# Mutating a minibinder against Cmr5

The target is the CRISPR type III-B/RAMP module-associated protein Cmr5.

Target sequence: MVQNNLDYFCAEYGMEIAKCAKCKSDETTIQKSLGVLQEDGLFAFILYLESKNDACIKKEIAQLLNKVELTQNANEKNLRKNIQEITRNINDMFLAKDLIEKTLVYARYHAKALKDEEK

Starting minibinder: MLIVIRVFREIMKEFQAGKGFSVDAEFDKIDSANLSDDDKEKLKELVRELKKTGNAEAVHKTFFEYFN

A model of the two together, with the target as the first chain:
């Protein structure tokens, strides 16, 4: 009954990110940010998001990280600083990367599903 | 799931610190946590793999697979 798995956490936050992607540029931002995370790492990922001025993705990522206690009181305004702190501990960096990656995968799936509903 | 993540993070922090990393000590911590027997066994397997290989990145990937 109670879901005790990483898929549940990540799917919940991915859905919220997808709702922010109601315009097509946000869906592209989700896809490209995932690629940056996978290839270049967590710090490059947050810099990319800041270059796109996308507060909604940052907000949901911050809430995810707060929920799993990797950050404390993170929000879209202070997320970069919190990400810098996470990278000081390589184990926290690995965990954050994997959680965010899975969340973005779900966000992309939800964004695709939302577009299909419009058809 | 928050308890699992918290216990896992503490295990990895103690491994990174080096001194005092003991399989038996980590097993005691896992057994004391408010977790299901299945979750405890998964965490113990991660501790064994971490001790055997010393590869923290690979163990993180296995953690995500075990608790997916």
């Amino acid at each position: 009954m109670v879901q005790n798995n990483l898929d549940y956490f990540c799917a919940e936050y991915g859905m919220e990110i997808a709702k922010c992607a109601k315009c097509k540029s946000d869906e592209t931002t989700i896809q490209k940010s995932l690629g940056v995370l996978q290839e270049d790492g967590l710090f490059a990922f947050i810099l990319y998001l800041e270059s796109k001025n996308d507060a909604c993705i940052k907000k949901e990522i911050a809430q995810l990280l707060n929920k799993v206690e990797l950050t404390q009181n993170a929000n879209e305004k202070n997320l970069r600083k919190n990400i810098q702190e996470i990278t000081r501990n390589i184990n926290d960096m690995f965990l954050a990367k994997d959680l965010i990656e899975k969340t973005l995968v779900y966000a992309r799936y939800h964004a695709k599903a939302l577009k299909d509903e419009e058809k | 799931m928050l308890i699992v993540i918290r216990v896992f993070r503490e295990i990895m922090k103690e491994f990174q610190a080096g001194k005092g990393f003991s399989v038996d000590a980590e097993f005691d911590k896992i057994d004391s946590a408010n977790l299901s027997d299945d979750d405890k066994e998964k965490l113990k397997e991660l501790v064994r793999e971490l001790k055997k290989t010393g590869n923290a990145e690979a163990v993180h990937k296995t953690f995500f697979e075990y608790f997916n």

All structures and outcomes here are computed predictions, and none has been tested by experiment.

## Round 1: K13N

Each round is compared with the baseline, the best design so far, which at first is the starting sequence. Lys13, in the binder's first helix, only grazes the target's Asp92. What happens when a shorter, uncharged asparagine replaces it?

The mutation is predicted to improve binding, and it joins the baseline. Asn13 hydrogen-bonds to the target's Asn89, although the binder's Asn68 loses its hydrogen bond to the target's Lys102. A compact amide probably suits this polar loop better than a long, flexible lysine.

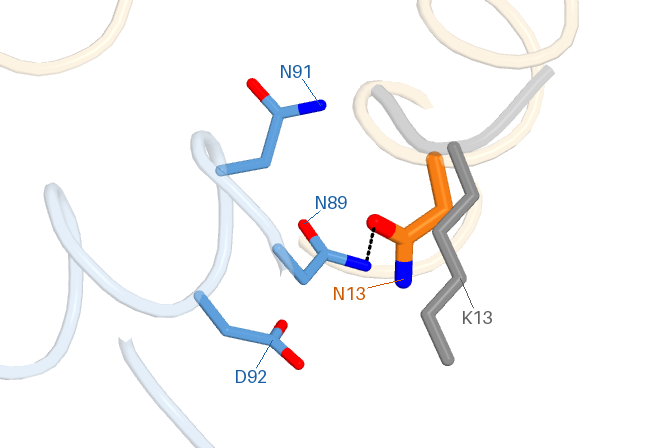
K13N beside the target's Asn89, Asn91 and Asp92, with the old side chain in gray, the new one in orange and target residues in blue. These views use one predicted model apiece and draw its polar contacts as dashes; a bond that most other predictions lack is treated as absent in the text.

## Round 2: R9V

The binder's Arg9, also in the first helix, forms a salt bridge with the target's Asp92, hydrogen-bonds to the backbone of Glu69 and lies against Leu70. Can valine take its place?

Predicted affinity falls, so arginine stays. The model cannot place the mutant reliably, leaving its contacts unknown. Valine presumably lacks the reach and charge to link these target residues.

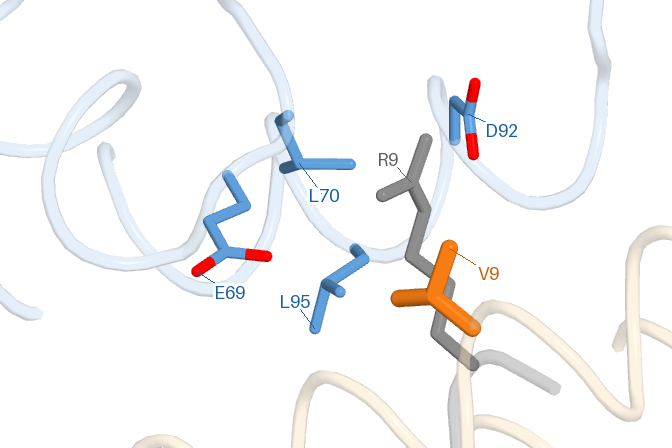
R9V with the target's Glu69, Leu70, Asp92 and Leu95.

## Round 3: H60N

In the binder's fourth helix, His60 rests against the target's Asn91, Phe94 and Leu95. How does asparagine fare there?

The swap is predicted to be neutral, and the baseline is unchanged. Asn60 still meets the target's Phe94 and hydrogen-bonds to its backbone and to Asp98. These bonds may offset the lost packing against Asn91 and Leu95.

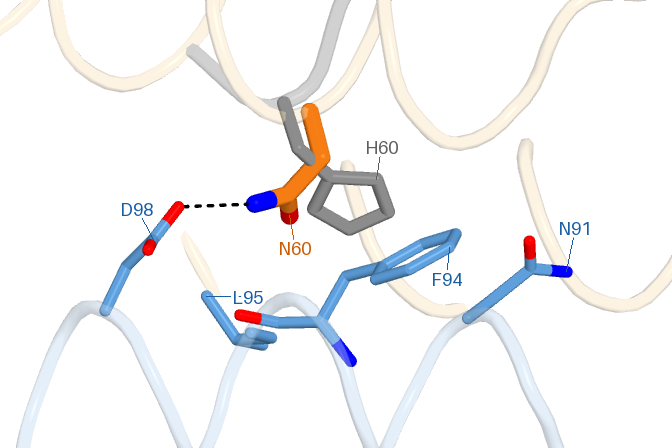
H60N with the target's Asn91, Phe94, Leu95 and Asp98.

## Round 4: F63M

The binder's Phe63, a turn further along, leans on the target's Leu6. What does trading its ring for a flexible methionine do?

Methionine is predicted to be tolerated, but it is not adopted. Met63 only brushes the target's Leu6 and Leu95. Meanwhile the binder's Arg9 gains contact with Leu95, and its Leu2 leaves the target's Phe9. The small gains and losses seem to cancel.

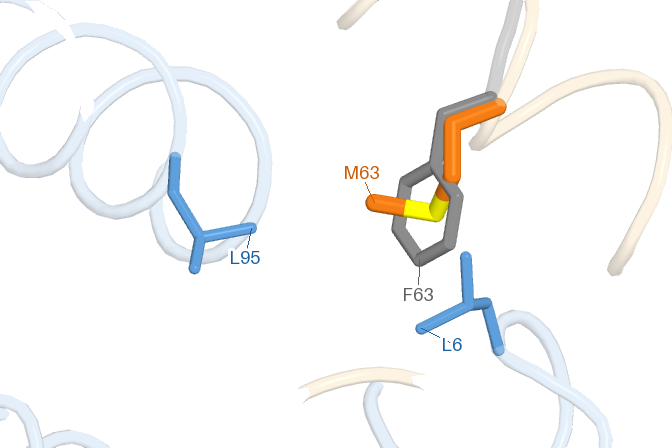
F63M with the target's Leu6 and Leu95.

## Round 5: F67I

Near the end of the fourth helix, the binder's Phe67 sits against the target's Leu6, and their backbones share a hydrogen bond. Is isoleucine an equivalent?

The modelled interaction gets weaker, and phenylalanine remains. No dependable binding arrangement emerges, so the cause is uncertain. Isoleucine branches close to the backbone and may fit this helix end poorly, despite being hydrophobic.

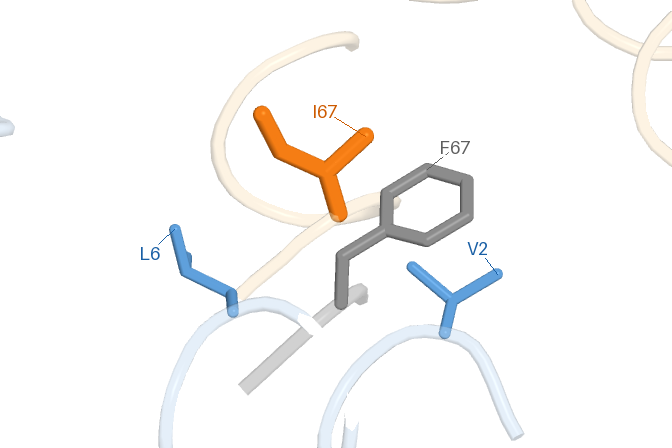
F67I with the target's Val2 and Leu6.

## Round 6: V4I

Val4, in the binder's first helix, has no consistent contact with the target. Does the slightly larger isoleucine make a difference?

Predicted affinity holds about level, so the baseline stands. Ile4 just reaches the target's Asn4, probably too lightly to matter. As in round 4, the binder's Arg9 picks up the target's Leu95 while its Leu2 loses Phe9.

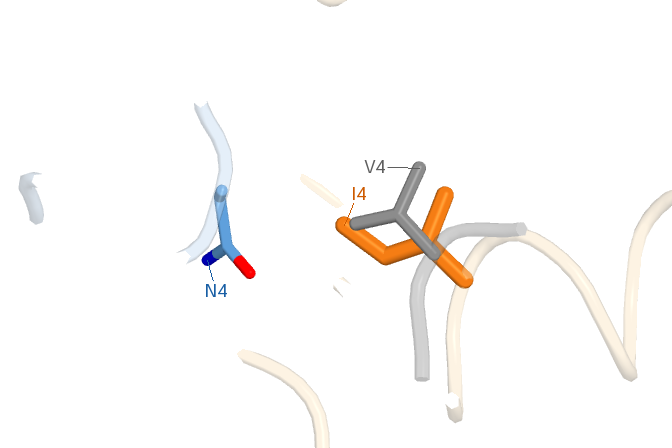
V4I with the target's Asn4.

## Round 7: A56L/F64M

Both positions lie in the binder's fourth helix. Ala56 skims the target's Asn91 and Phe94, while Phe64 sits among Leu6, Leu95, Asp98, Leu99 and Lys102. What follows from enlarging one side chain and making the other more flexible?

Predicted affinity rises sharply, and both mutations enter the baseline. Leu56 settles against the target's Phe94. Met64 keeps the old contacts except Leu95, which the binder's Arg9 and Phe63 now touch. Leucine may cover more hydrophobic surface while methionine makes room for its neighbors, but neither can be credited separately.

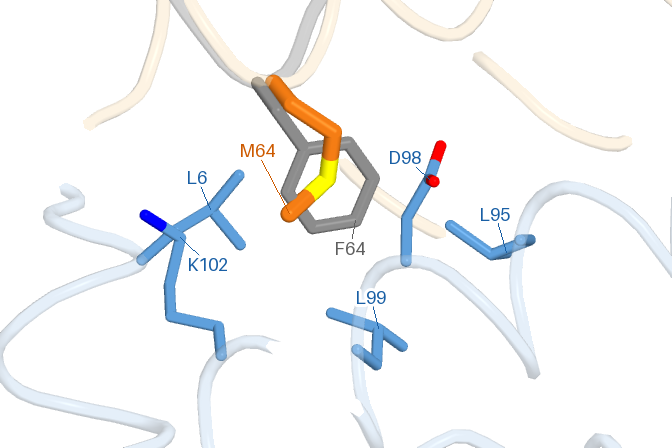
F64M with the target's Leu6, Leu95, Asp98, Leu99 and Lys102.

## Round 8: N13K/M64F

The binder's Asn13 hydrogen-bonds to the target's Asn89, and its Met64 contacts Leu6, Asp98, Leu99 and Lys102. With Leu56 in place, what does restoring both original residues do?

The reversal is predicted to impair binding and is discarded. Lys13 lacks the hydrogen bond and merely grazes the target's Asn91, while Phe64 takes Leu95 back from the binder's Phe63. Leu56 alone therefore does not match the baseline. Since position 13 already mattered in round 1, methionine's own contribution remains open.

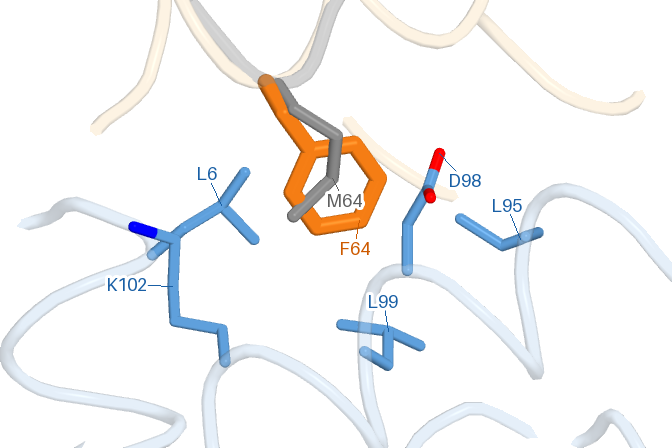
M64F with the target's Leu6, Leu95, Asp98, Leu99 and Lys102.

## Round 9: L2F/I5W

Early in the binder's first helix, Leu2 contacts the target's Phe9, Lys67 and Val68, and Ile5 also meets Val68. How does this surface respond to two aromatic side chains?

The pair is predicted to be highly deleterious and is dropped. Phe2 retains only the target's Phe9. Trp5 spreads across Leu6, Val68, Leu70, Leu95 and Leu99 and hydrogen-bonds to the Val68 backbone, and the binder's Phe8 reaches Leu95.

However, the binder's Arg9 loses its hydrogen bond to Glu69 and its contact with Leu70, and Phe63 loses Leu95. The added bulk may displace contacts worth more than those it creates, though the two mutations cannot be separated.

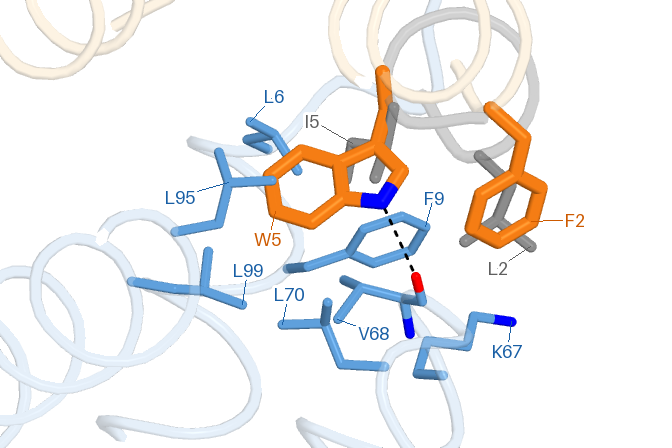
L2F/I5W with the target's Leu6, Phe9, Lys67, Val68, Leu70, Leu95 and Leu99.

## Round 10: N68P

The binder's last residue, Asn68, lies beyond the fourth helix, lightly touching the target's Asn5, Leu6 and Asp7. What is the effect of a rigid proline?

The mutation is predicted to be damaging, and asparagine is kept. Pro68 makes backbone hydrogen bonds with the target's Leu6 and Asp7, but the one between the binder's Phe67 and Leu6 disappears. Proline probably forces the tail into a less favorable position.

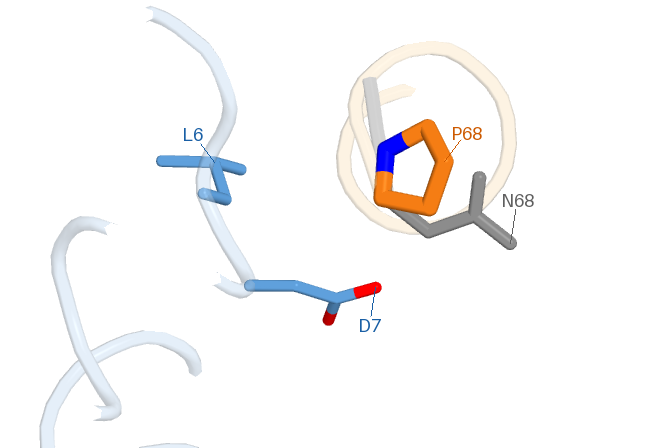
N68P with the target's Leu6 and Asp7.

## Round 11: R9L/F67S

The binder's Arg9 engages the target's Glu69, Leu70, Asp92 and Leu95, while Phe67 holds Leu6 through packing and a backbone hydrogen bond. What if the charged residue becomes hydrophobic and the aromatic one small and polar?

Predicted affinity falls steeply, and neither mutation is retained. The model gives no trustworthy placement for either residue. Leucine cannot form a salt bridge and serine offers little packing surface, so both changes plausibly contribute, in line with rounds 2 and 5.

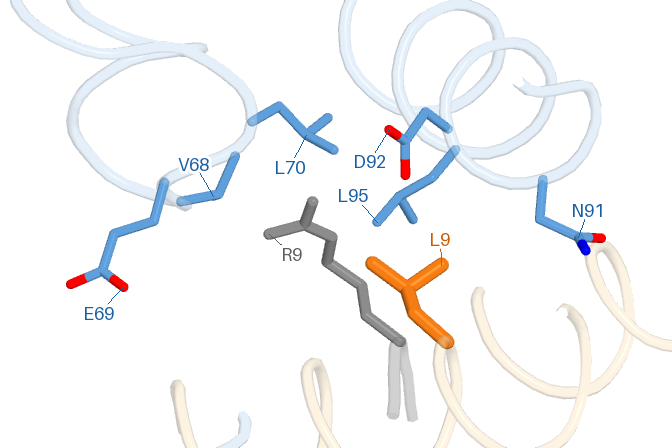
R9L with the target's Val68, Glu69, Leu70, Asn91, Asp92 and Leu95.

## Round 12: L35F

Leu35 lies in a binder loop and makes no lasting contact with the target. Does phenylalanine change the picture?

The substitution is predicted to be neutral and is left out. Phe35 has only a glancing contact with the target's Asn4, a polar loop residue that probably offers an aromatic ring little.

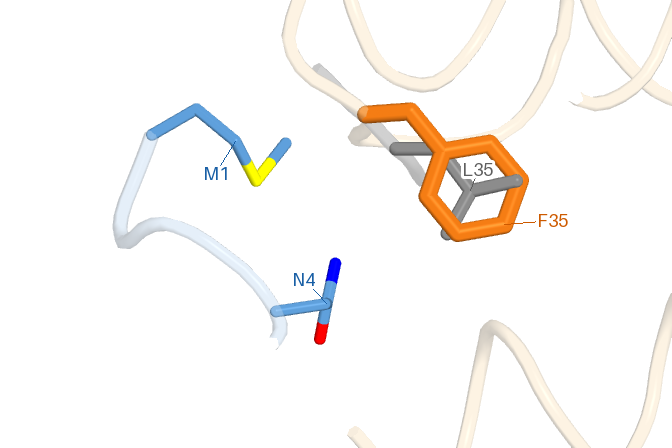
L35F with the target's Met1 and Asn4.

## Round 13: L56H/F67N

The binder's Leu56 rests on the target's Phe94, and its Phe67 lies against Leu6 and hydrogen-bonds to that residue's backbone. How do polar residues perform at both sites?

Together they are predicted to impair binding, so the baseline holds. His56 still meets the target's Phe94 and adds a hydrogen bond to Asn91, and Asn67 preserves both interactions with Leu6. The contacts alone do not explain the decline. Perhaps one or both polar side chains cover these hydrophobic partners less favorably.

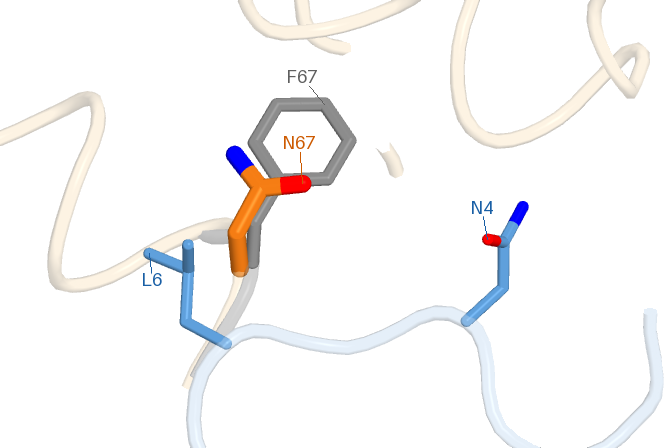
F67N with the target's Asn4 and Leu6.

## Round 14: L2I/L56K

The binder's Leu2 touches the target's Phe9, Lys67 and Val68, and its Leu56 touches Phe94. What comes of replacing the first with its isomer and the second with lysine?

The modelled interaction gets much weaker, and both leucines stay. Ile2 keeps the same partners, but Lys56 only skims the target's Ile90, Asn91 and Phe94. The binder's His60 also loses a hydrogen bond that it makes to Asn91 in the baseline. A charge beside Phe94 is the likelier cause, although neither mutation is tested alone.

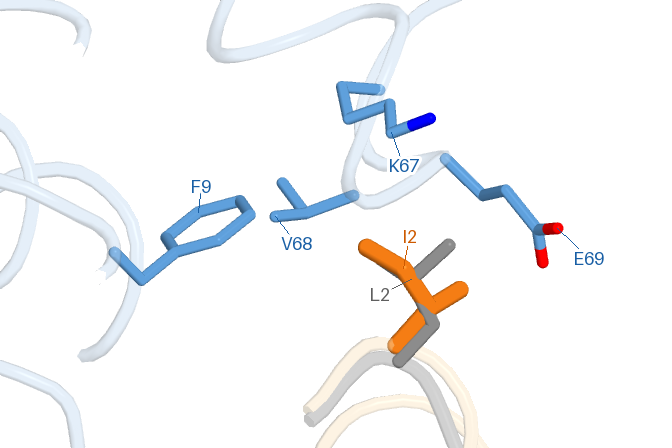
L2I with the target's Phe9, Lys67, Val68 and Glu69.

## Round 15: E57R

Glu57, in the binder's fourth helix, lies against the target's Phe94. What does reversing its charge do?

Arginine is predicted to be beneficial and becomes part of the baseline. Arg57 also contacts Phe94, and the binder's Lys61 no longer sits close to the target's like-charged Lys97. Reduced repulsion may help, as might arginine's affinity for aromatic rings, but the contacts do not settle the cause.

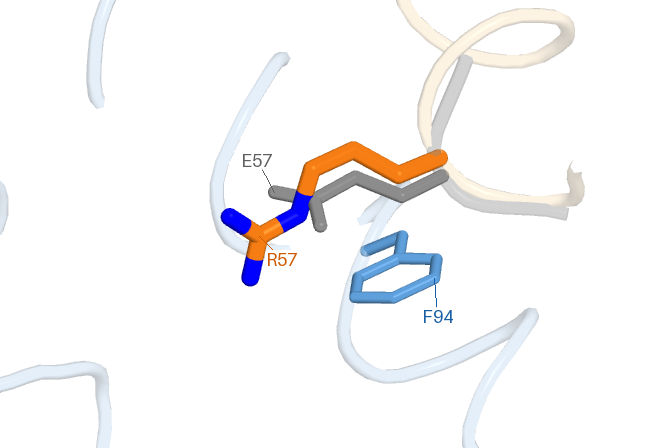
E57R with the target's Phe94.

## Round 16: K42G

Lys42, in the binder's third helix, has no regular partner on the target. What happens when glycine removes its side chain?

The mutation is predicted to be tolerated, with no gain, and lysine stays. Gly42 likewise makes no sustained contact, which probably explains the indifference. Glycine generally destabilizes helices, so this result is no assurance about folding.

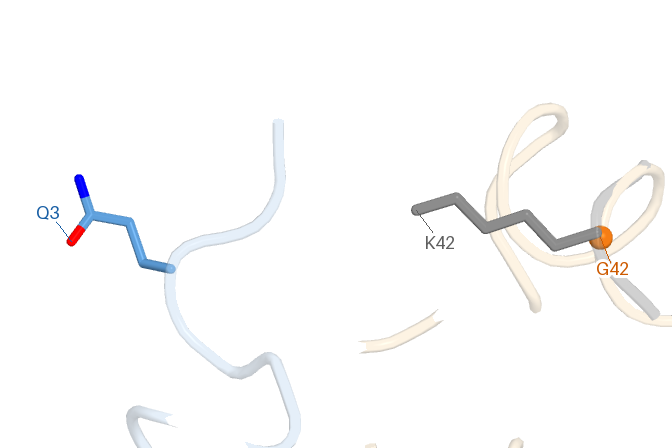
K42G with the target's Gln3.

## Round 17: H60Q

The binder's His60 now hydrogen-bonds to the target's Asn91 as well as nestling against Asn91, Phe94 and Leu95. Can glutamine do the same job?

Predicted affinity falls, and histidine is retained. Gln60 keeps the target's Phe94 and Leu95 but trades Asn91 for a hydrogen bond to Asp98. The binder's Asn13 gains a bond to Asn91, yet Phe63 loses the target's Leu6 and Arg57 approaches the like-charged Lys97.

Asparagine also reaches Asp98 in round 3, at no predicted cost, but in that baseline His60 has no hydrogen bond to lose. That difference, or the shifts nearby, may explain the contrast.

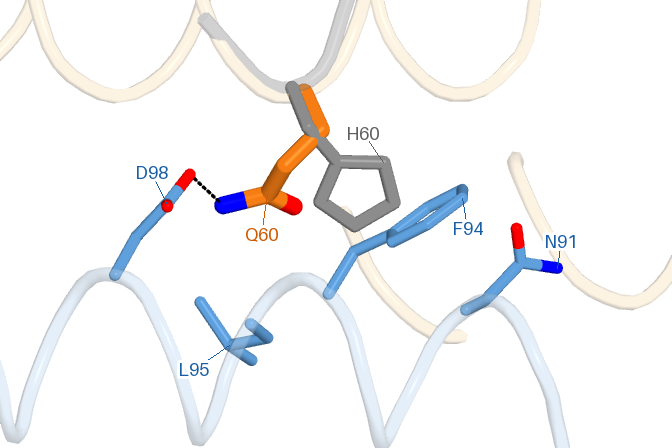
H60Q with the target's Asn91, Phe94, Leu95 and Asp98.

## The resulting design

The best design comes from round 15 and carries K13N/A56L/E57R/F64M. It is predicted to bind far better than the starting minibinder, and its interface is modelled with confidence.

Final sequence: MLIVIRVFREIMNEFQAGKGFSVDAEFDKIDSANLSDDDKEKLKELVRELKKTGNLRAVHKTFMEYFN

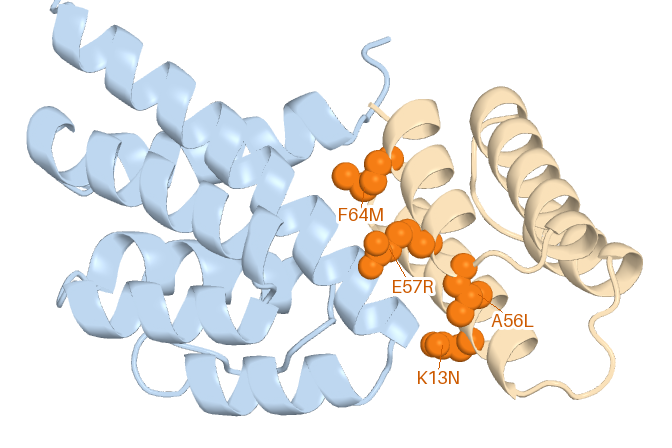
The final complex, with the target in pale blue, the binder in pale orange and side chains that differ from the start as orange spheres.

## What this target wants from a binder

The predictions favor a binder whose first and fourth helices combine hydrophobic packing with well-placed polar groups. In the first helix, they favor arginine at position 9, linking the target's Asp92 to the Glu69 backbone, and asparagine at 13, facing Asn89. Leu2 and Ile5 supply medium-sized aliphatic side chains around the target's Val68. The binder's Met1, Arg6 and Met12 also contact the target, Arg6 through a salt bridge to Glu69, but none is varied here.

In the fourth helix, the predictions favor arginine at 57 and histidine at 60 against the target's Phe94, with histidine also bonding to Asn91. Leucine at 56 and methionine at 64 are favored as a pair, although Leu56 is not among the final model's main contacts. The target's Leu6 is best served by hydrophobic side chains: phenylalanine or methionine at 63, methionine at 64 and phenylalanine at 67.

The predictions argue against replacing Arg9 or Phe67, and against glutamine at 60 or proline at 68. On the evidence of paired mutations only, they also disfavor bulky aromatics at 2 and 5 and polar or charged residues at 56. The changes at peripheral positions 4, 35 and 42 offer no predicted gain, and extra contacts are a poor guide when they come at the expense of established ones.